Mutating a nanobody against a bacterial addiction module antitoxin

Target sequence: MTYQVEFTKKAFKQLGKLSKDLQQKIKTKVQELADNPRHSGVVKLENSDDRYRIRIGDYRVLYEIEDDLLIVSVIRVGHRRDVYRNE

Starting nanobody (VHH): QVQLVESGGGSVQAGGSLRLSCAASGYDLQFQALGWFRQAPGKEREGVAALFSITGTTYYADSVKGRFTVSLDNAKNTVYLQMNSLKPEDTALYYCAATPRARGDLLSPETYDYWGQGTQVTVSA

Structure prediction before any mutation:
């Protein structure tokens, strides 16, 4: 079962600010989410409705899973210090 | 600042081939759903081919399946539409489109956020 992976406008803008090397690492990780959005490297965020994160070094990709639609929606991309803020 | 620019259109006789290009600036296509659309005079814009860049999955309208191929060159940030065995009914203005928000039918124009200006393809009998 394959999920479509999308980026919200905010997440896509955040992604564009990162180095090309980091963007490529993020692509590899989000490809894994298309096949299994709940694989063992994923952490479900406490006190959130179906929010998850994966890590790449000091950076985080926050996403939500919409199982009914088979969509993974990347909502935030950023450094661990900043990514959990609603900005 | 996001720009999609199509090129490669022109006139060709039936049975011929063309390759369309769509170069992006300010926008990284490797994270997108990408689509090719066409509009003939007096008709609505229709989806021709699509590529979901994250997975490499491709989609084609029945009318072009086996004749057209969509592909992405990440290094050049350019999506291509290789059109073989062209027919007069393929005559249209061809557009590329992109969206980071890949929800719904990838051959539907409503799915896409960003559009090019189009390149004309004319196929003579």
């Amino acid at each position: 079962m394959t999920y479509q992976v999308e980026f919200t406008k905010k997440a896509f803008k955040q992604l564009g600010k990162l180095s090309k090397d980091l963007q490529q690492k993020i692509k590899t990780k989000v490809q894994e989410l298309a096949d299994n959005p709940r694989h063992s490297g994923v952490v479900k965020l406490e006190n959130s409705d179906d929010r998850y994160r994966i890590r790449i070094g000091d950076y985080r990709v926050l996403y939500e899973i919409e199982d009914d639609l088979l969509i993974v929606s990347v909502i935030r991309v950023g450094h661990r210090r900043d990514v959990y803020r609603n900005e | 600042q996001v720009q999609l620019v199509e090129s490669g259109g022109g006139s060709v006789q039936a049975g011929g081939s063309l390759r369309l290009s769509c170069a992006a600036s300010g926008y990284d296509l490797q994270f997108q759903a990408l689509g090719w659309f066409r509009q003939a005079p007096g008709k609505e814009r229709e989806g021709v081919a699509a590529l979901f860049s994250i997975t490499g999955t491709t989609y084609y309208a029945d009318s072009v399946k086996g004749r057209f191929t969509v592909s992405l060159d990440n290094a050049k940030n350019t999506v291509y539409l290789q059109m073989n065995s062209l027919k007069p009914e393929d005559t249209a203005l061809y557009y590329c489109a992109a969206t980071p928000r890949a929800r719904g039918d990838l051959l539907s124009p409503e799915t896409y956020d960003y559009w090019g200006q189009g390149t004309q393809v004319t196929v003579s009998a």

The site combined an exposed strand of the antitoxin (Gln4 to Phe7), the neighboring strand residues Glu66 and Ile71, and a helical surface bearing Phe12, Leu15, Lys27, Val30 and Gln31. Nanobody CDR1 faced the helices, while CDR2 and CDR3 lay along the exposed strand. Residues are numbered sequentially along each chain, without an antibody scheme. All structures and binding outcomes here were computed, and none came from an assay. Each mutant was compared with the parent sequence, meaning the best design at that point.

1. Mutation p.Phe52Ile replaced a CDR2 ring lying against target Gln4 and Val5. In the model, it enhanced binding. Ile52 touched only Gln4, but CDR3 gained contacts with target Glu6, Phe7 and Thr8, so the smaller side chain may have let the nanobody settle against the strand. This mutant became the parent sequence.

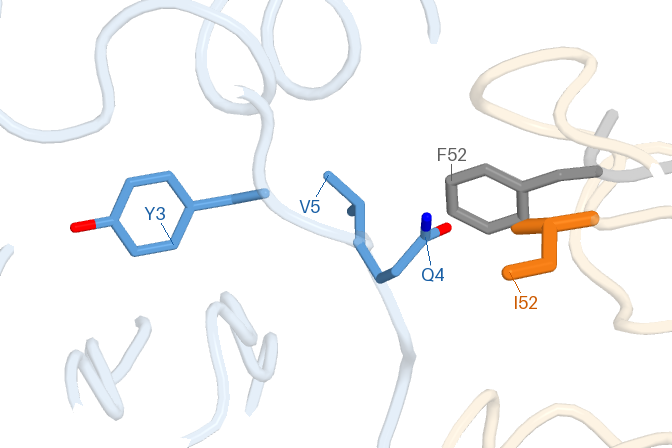
Mutation p.Phe52Ile beside target Tyr3, Gln4 and Val5, with the old side chain gray, the new one orange and target residues blue. Dashes in these pictures mark polar contacts in a single prediction; only those that persist from model to model count as bonds in the text.

2. Mutation p.Arg101His altered a CDR3 residue that formed a salt bridge with target Glu6 and touched Thr8. Following this change, predicted binding was weaker, and the parent sequence stayed. His101 hydrogen-bonded to the target Phe7 backbone and met Thr8 and Lys9, but the salt bridge and several other contacts disappeared. A shorter, mostly neutral histidine probably suited the acidic Glu6 less well.

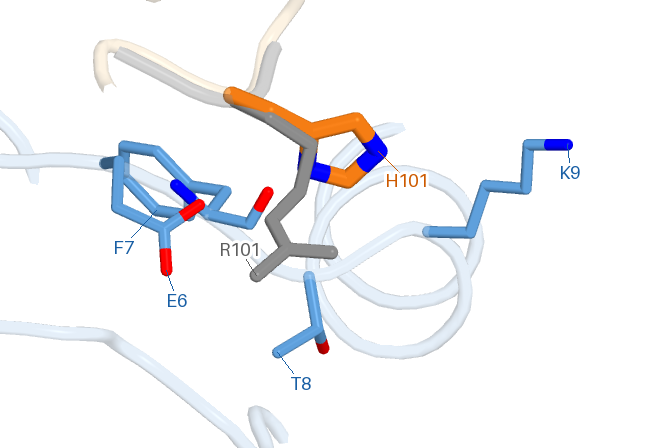
Mutation p.Arg101His with target Glu6, Phe7, Thr8 and Lys9.

3. In p.Thr57His/p.Ala102Arg, binder Thr57 had grazed target Gln4, and Ala102 had rested against Glu6 with a backbone hydrogen bond. The pair made predicted binding far worse and was dropped. No reliable pose emerged. Arginine may have been too bulky so near the strand, although neither mutation was tested alone.

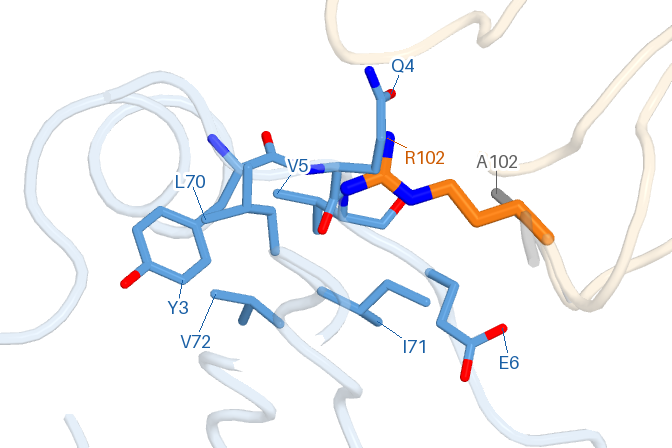
Mutation p.Ala102Arg, overlaid on the parent pose, near target Val5, Glu6 and Ile71.

4. In p.Gln30Phe/p.Thr57Ser, binder Gln30 had hydrogen-bonded to target Lys27, while Thr57 had only brushed Gln4. This mutant outperformed the parent sequence in predicted binding and replaced it. Phe30 spread across target Lys27, Val30 and Gln31, binder Asp28 gained a salt bridge to Lys27, and Ser57 made no lasting contact. Covering the helix's nonpolar atoms plausibly helped, but the two mutations were not separated.

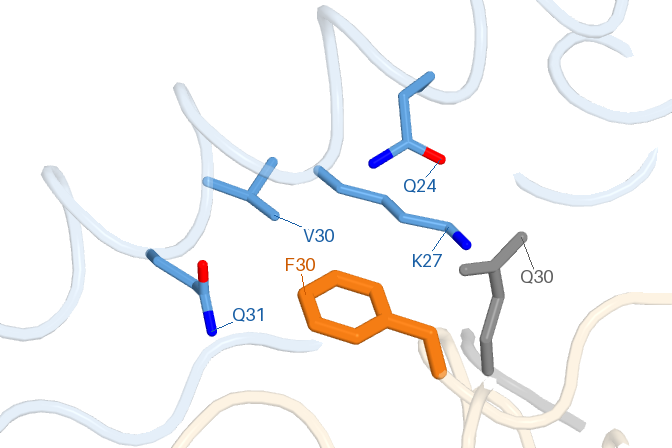
Mutation p.Gln30Phe with target Lys27, Val30 and Gln31.

5. Mutation p.Thr99Gly removed a CDR3 side chain with no persistent target contact. It left the modeled hold far looser and was not kept. Gly99 made no contact either, and binder Ile52 lost target Gln4. The contacts did not explain so large a drop; an indirect effect on loop shape was possible.

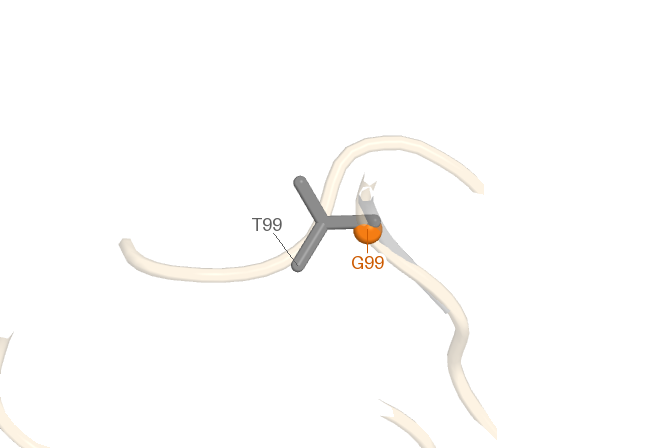
Mutation p.Thr99Gly, with the earlier binder overlaid on the new pose and no target residue close enough to draw.

6. In p.Tyr59Asp/p.Pro100Glu, binder Tyr59 had skimmed target Gln4, while Pro100 had paired its backbone with Phe7 and nestled against Phe7 and Phe12. The pair was predicted to make a far looser binder and was discarded. No dependable pose was found. A charge between two aromatic rings was probably costly, though Asp59 may have contributed.

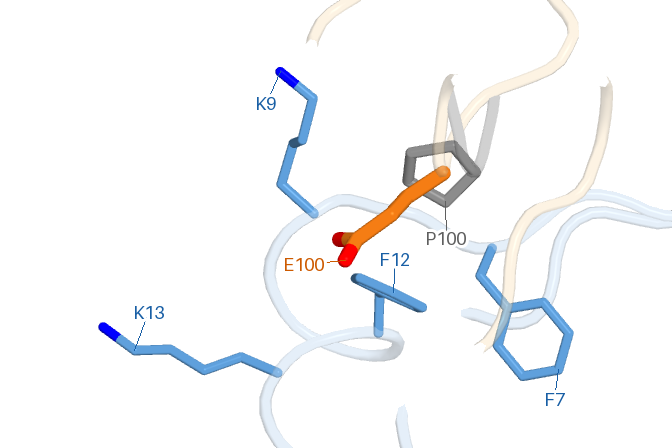
Mutation p.Pro100Glu, overlaid on the parent pose, near target Phe7, Lys9 and Phe12.

7. In p.Tyr27Val/p.Phe31Tyr, binder Tyr27 had touched target Phe12, and Phe31 had sat among Phe7, Leu15 and Lys27. As modeled, the pair greatly impaired binding, so the parent sequence stood. Val27 still reached Phe12, and Tyr31 added Phe12 and a hydrogen bond to the target Gln23 backbone, while binder Gln32 lost Phe12. Burying a hydroxyl or shrinking residue 27 could have outweighed those additions.

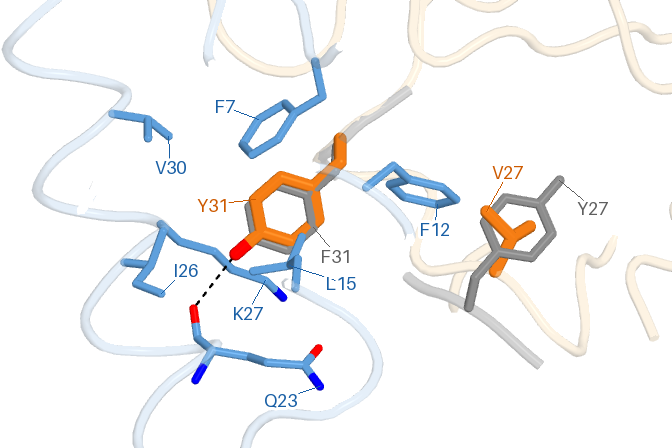
Mutations p.Tyr27Val/p.Phe31Tyr with target Phe7, Phe12, Leu15, Gln23 and Lys27.

8. Mutation p.Arg103Ser shortened a CDR3 residue that lay over target Glu6 and Ile71 and formed salt bridges with Glu6 and Glu66. Afterward, computed binding was much weaker, and the mutant was set aside. Ser103 retained only hydrogen bonds to Glu6. It evidently lacked the charge and reach to serve both glutamates.

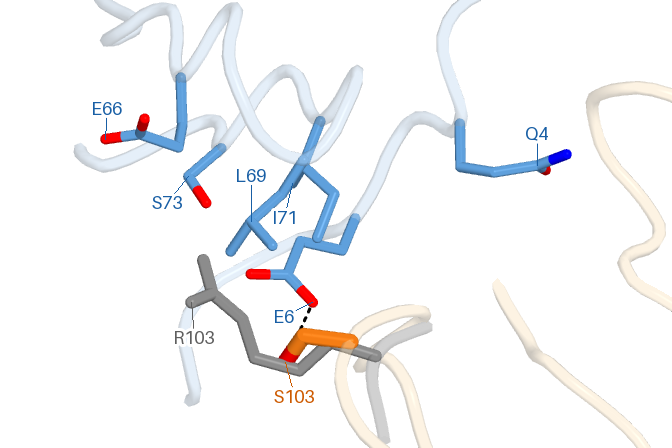
Mutation p.Arg103Ser with target Glu6, Glu66 and Ile71.

9. Mutation p.Pro100Phe changed the proline that contacted target Phe7 and Phe12 and bonded to the Phe7 backbone. It made predicted binding far worse and was not retained. The complex had no trustworthy pose. Hydrophobicity alone seemed insufficient here, perhaps because the space was tight or the loop needed proline's rigidity.

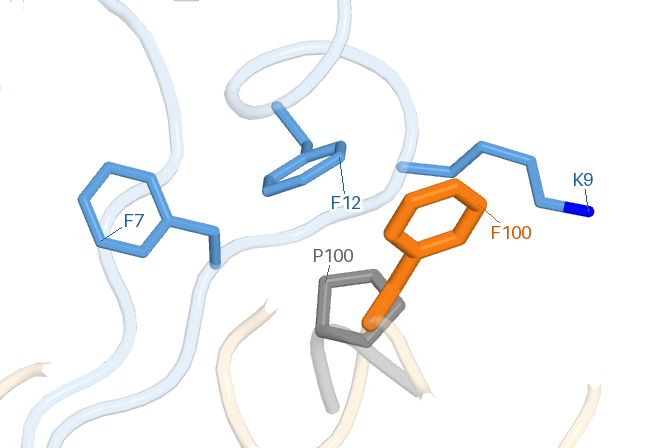
Mutation p.Pro100Phe near target Phe7, Lys9 and Phe12.

10. In p.Ile54Val/p.Ala102Asn, binder Ile54 had contacted target Val5, Val30 and Gln31, and the Ala102 backbone had bonded to Glu6. The mutant's predicted binding fell short of the parent sequence, which remained. Val54 kept the same partners, and Asn102 added Glu6 packing and a hydrogen bond to the target Val5 backbone. These contacts left the decline unexplained.

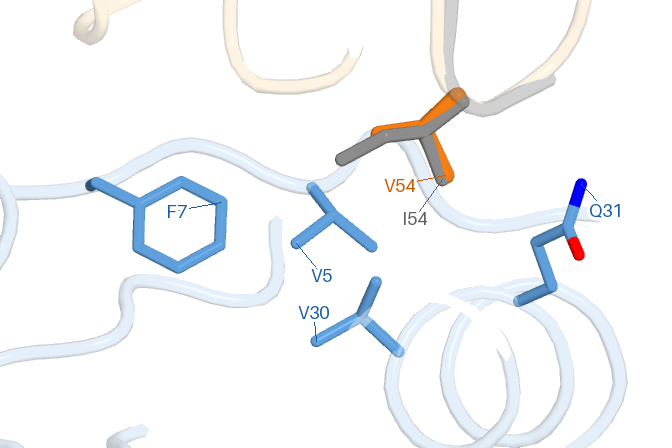
Mutation p.Ile54Val with target Val5, Phe7, Val30 and Gln31.

11. In p.Phe30Leu/p.Ile52Met, binder Phe30 had covered target Lys27, Val30 and Gln31, and Ile52 had touched Gln4. The pair left the predicted hold much looser and was abandoned. No pose could be assigned with confidence. Both replacements were hydrophobic, suggesting that shape mattered at one or both positions.

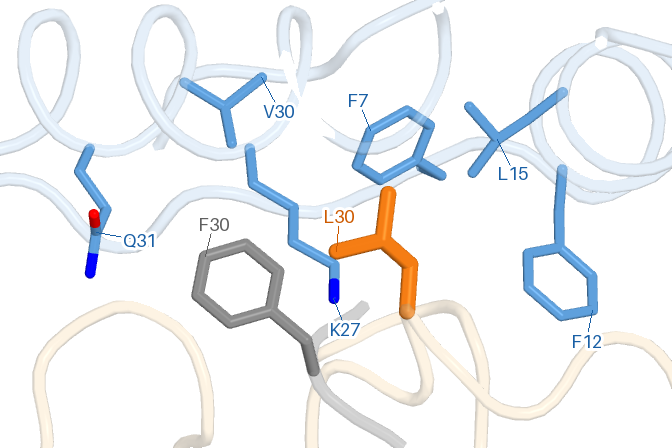
Mutation p.Phe30Leu, overlaid on the parent pose, near target Lys27, Val30 and Gln31.

12. Mutation p.Thr55Val exchanged a hydroxyl for a methyl in a CDR2 residue resting against target Gln4. The binder was predicted to be neither clearly tighter nor looser, so the parent sequence was unchanged. Val55 met target Thr2 and Gln4, and CDR1 gained contacts with Gly16 and Ile26. The similar shapes of threonine and valine may explain the tolerance.

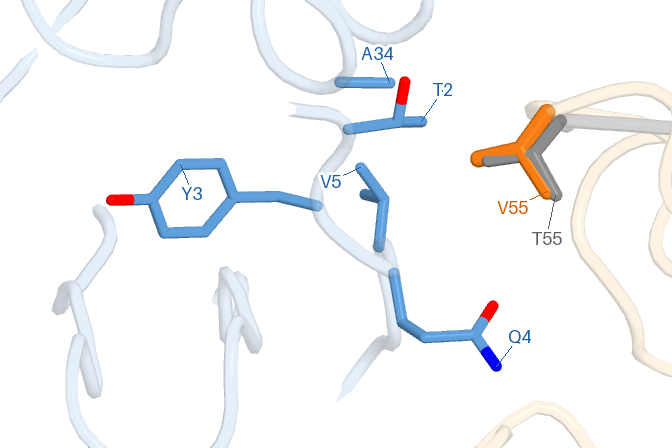
Mutation p.Thr55Val with target Thr2, Gln4 and Ala34.

13. In p.Arg103Thr/p.Tyr114Trp, binder Arg103 had bridged target Glu6 and Glu66 beside Ile71, while Tyr114 had scarcely reached Phe12. Modeled binding was severely impaired, and neither mutation was kept. Thr103 hydrogen-bonded to Glu6 and touched Ile71, and Trp114 lay against Phe12. Both salt bridges were gone, the likely cause given the result with serine alone.

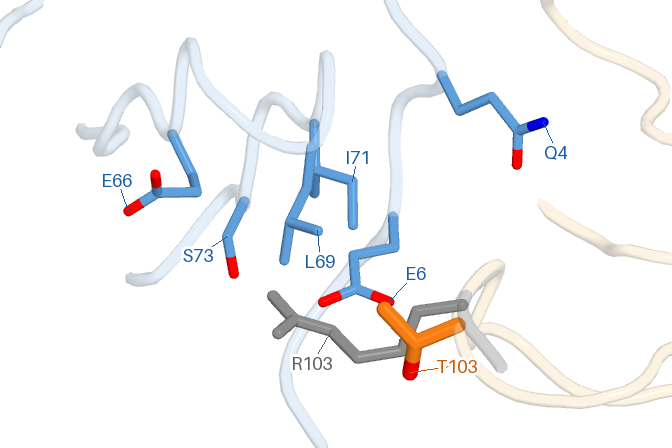
Mutation p.Arg103Thr with target Glu6, Glu66 and Ile71.

14. Mutation p.Tyr114Met replaced that same CDR3 tyrosine at the fringe of target Phe12. With it, the nanobody was predicted to bind more strongly, and this became the parent sequence. Met114 had no consistent target contact, although binder Arg101 gained packing against target Glu6. The benefit was presumably indirect, perhaps through the positioning of CDR3.

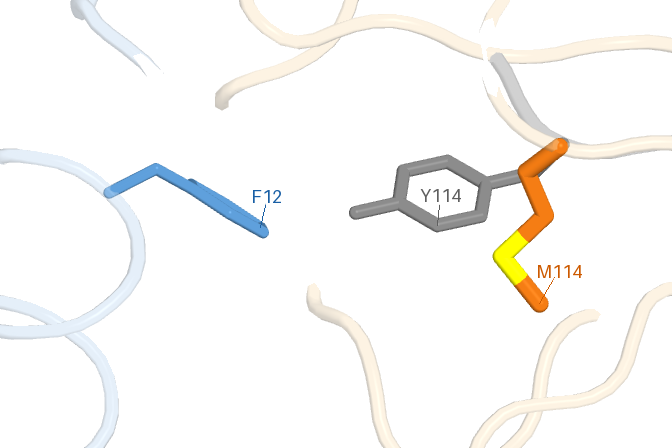
Mutation p.Tyr114Met near target Phe12.

15. In p.Gln32Leu/p.Thr99Gly, binder Gln32 had leaned on target Phe12, and Thr99 had lacked a stable contact. Together the mutations improved predicted binding, and both were carried forward. Leu32 kept Phe12, Gly99 stayed out of contact, and binder Pro100 gained target Lys9. Leucine plausibly suited the aromatic ring better. Gly99 alone had fared badly in an earlier parent, so its effect may have depended on Leu32 or Met114.

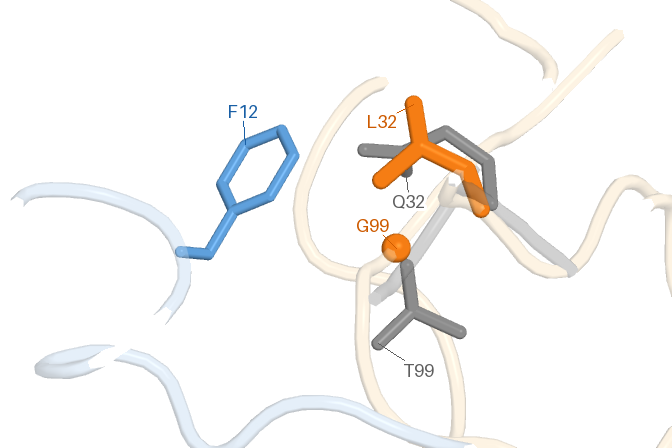
Mutations p.Gln32Leu/p.Thr99Gly near target Phe12.

16. In p.Phe31Leu/p.Ile54Thr, binder Phe31 had contacted target Phe7, Leu15, Gln23 and Lys27, and Ile54 had met Val5, Val30 and Gln31. The mutant greatly underperformed the parent sequence in predicted binding and was dropped. Leu31 kept only Phe7 and Lys27, Thr54 made just a backbone hydrogen bond to Gln31, and binder Thr55 and Ser57 lost hydrogen bonds to target Gln4. Both smaller side chains probably left hydrophobic surface poorly covered.

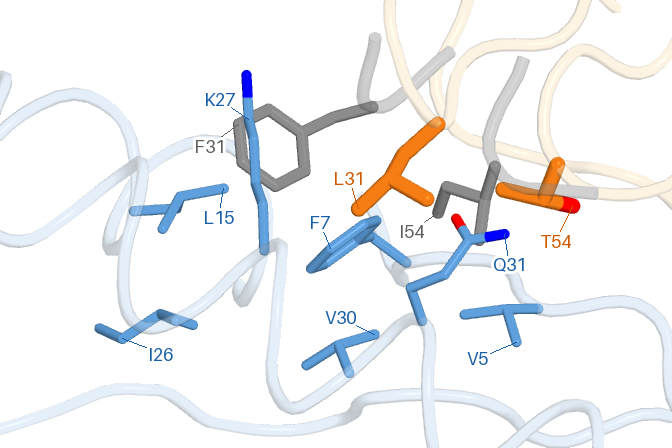
Mutations p.Phe31Leu/p.Ile54Thr with target Val5, Phe7, Leu15, Lys27 and Val30.

17. Mutations p.Phe31Tyr/p.Arg103Ser changed both the ring beside target Phe7 and Leu15 and the arginine bridging Glu6 and Glu66. The computed hold was far looser, and the parent sequence was kept. No credible pose resulted. Ser103 had already been damaging alone, so the share due to Tyr31 was unclear.

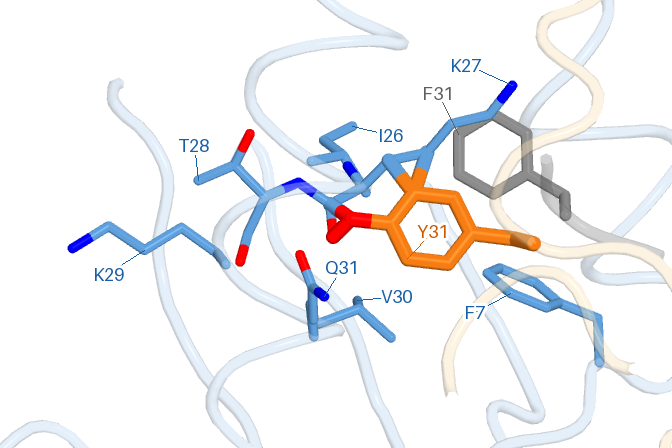
Mutation p.Phe31Tyr near target Phe7, Ile26, Lys27 and Val30.

18. Mutation p.Pro100Ala trimmed the residue touching target Phe7, Lys9 and Phe12. It was predicted to loosen binding and was not adopted. Ala100 preserved the backbone hydrogen bond with Phe7 but lost the packing, and binder Thr55 and Ser57 lost their bonds to target Gln4. Together with the other replacements here, this suggested that proline supplied both a compact nonpolar surface and a constrained backbone.

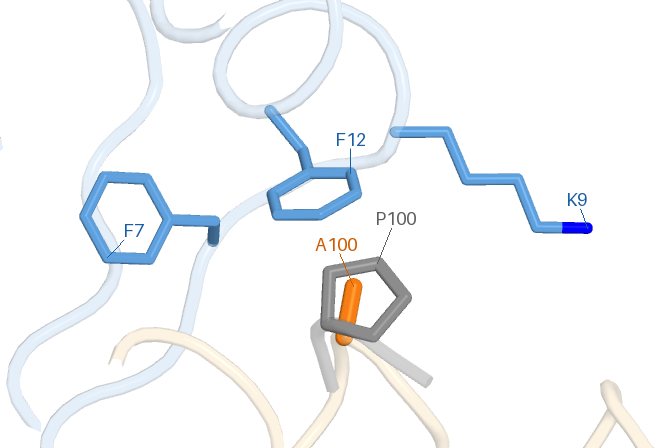
Mutation p.Pro100Ala with target Phe7, Lys9 and Phe12.

The best design overall was mutant 15, carrying p.Gln30Phe/p.Gln32Leu/p.Phe52Ile/p.Thr57Ser/p.Thr99Gly/p.Tyr114Met. Its predicted binding was far better than that of the starting nanobody, and its interface was modeled with confidence.

Final sequence: QVQLVESGGGSVQAGGSLRLSCAASGYDLFFLALGWFRQAPGKEREGVAALISITGSTYYADSVKGRFTVSLDNAKNTVYLQMNSLKPEDTALYYCAAGPRARGDLLSPETYDMWGQGTQVTVSA

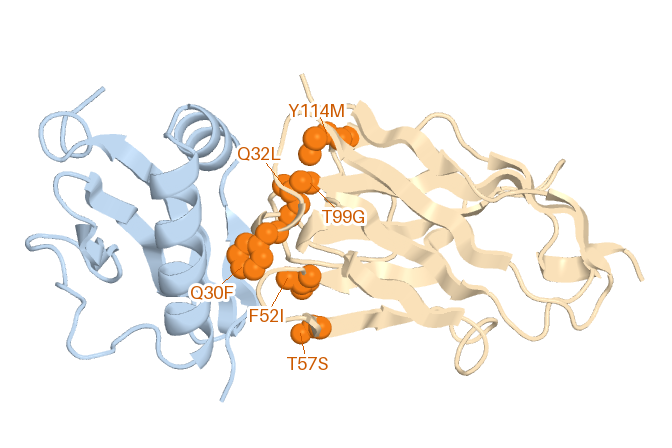
The final complex, with the target pale blue, the binder pale orange and side chains that differ from the start shown as orange spheres.

Along the target's strand, the predictions favored binder Pro100 paired with the Phe7 backbone and fitted against Phe12, with Arg101 and Arg103 supplying long, positive side chains for Glu6 and Glu66. Isoleucine was preferred to phenylalanine at binder position 52, beside target Gln4, which also hydrogen-bonded to binder Thr55, Ser57 and Tyr59.

On the helices, the favored design placed binder Phe31 against target Phe7 and Leu15, Phe30 and Ile54 around Gln31, and Tyr27 and Leu32 against Phe12. Binder Asp28 and Asp113 paired with target Lys27 and Lys9. Support for individual residues in this group was weaker, since they were mutated only in pairs or not at all.

The predictions argued against removing either arginine or replacing Pro100 and, less certainly, against enlarging Ala102 or departing from phenylalanine at 31. Extra hydrogen bonds did not reliably improve predicted binding, whereas positions 99 and 114 influenced it with little or no target contact.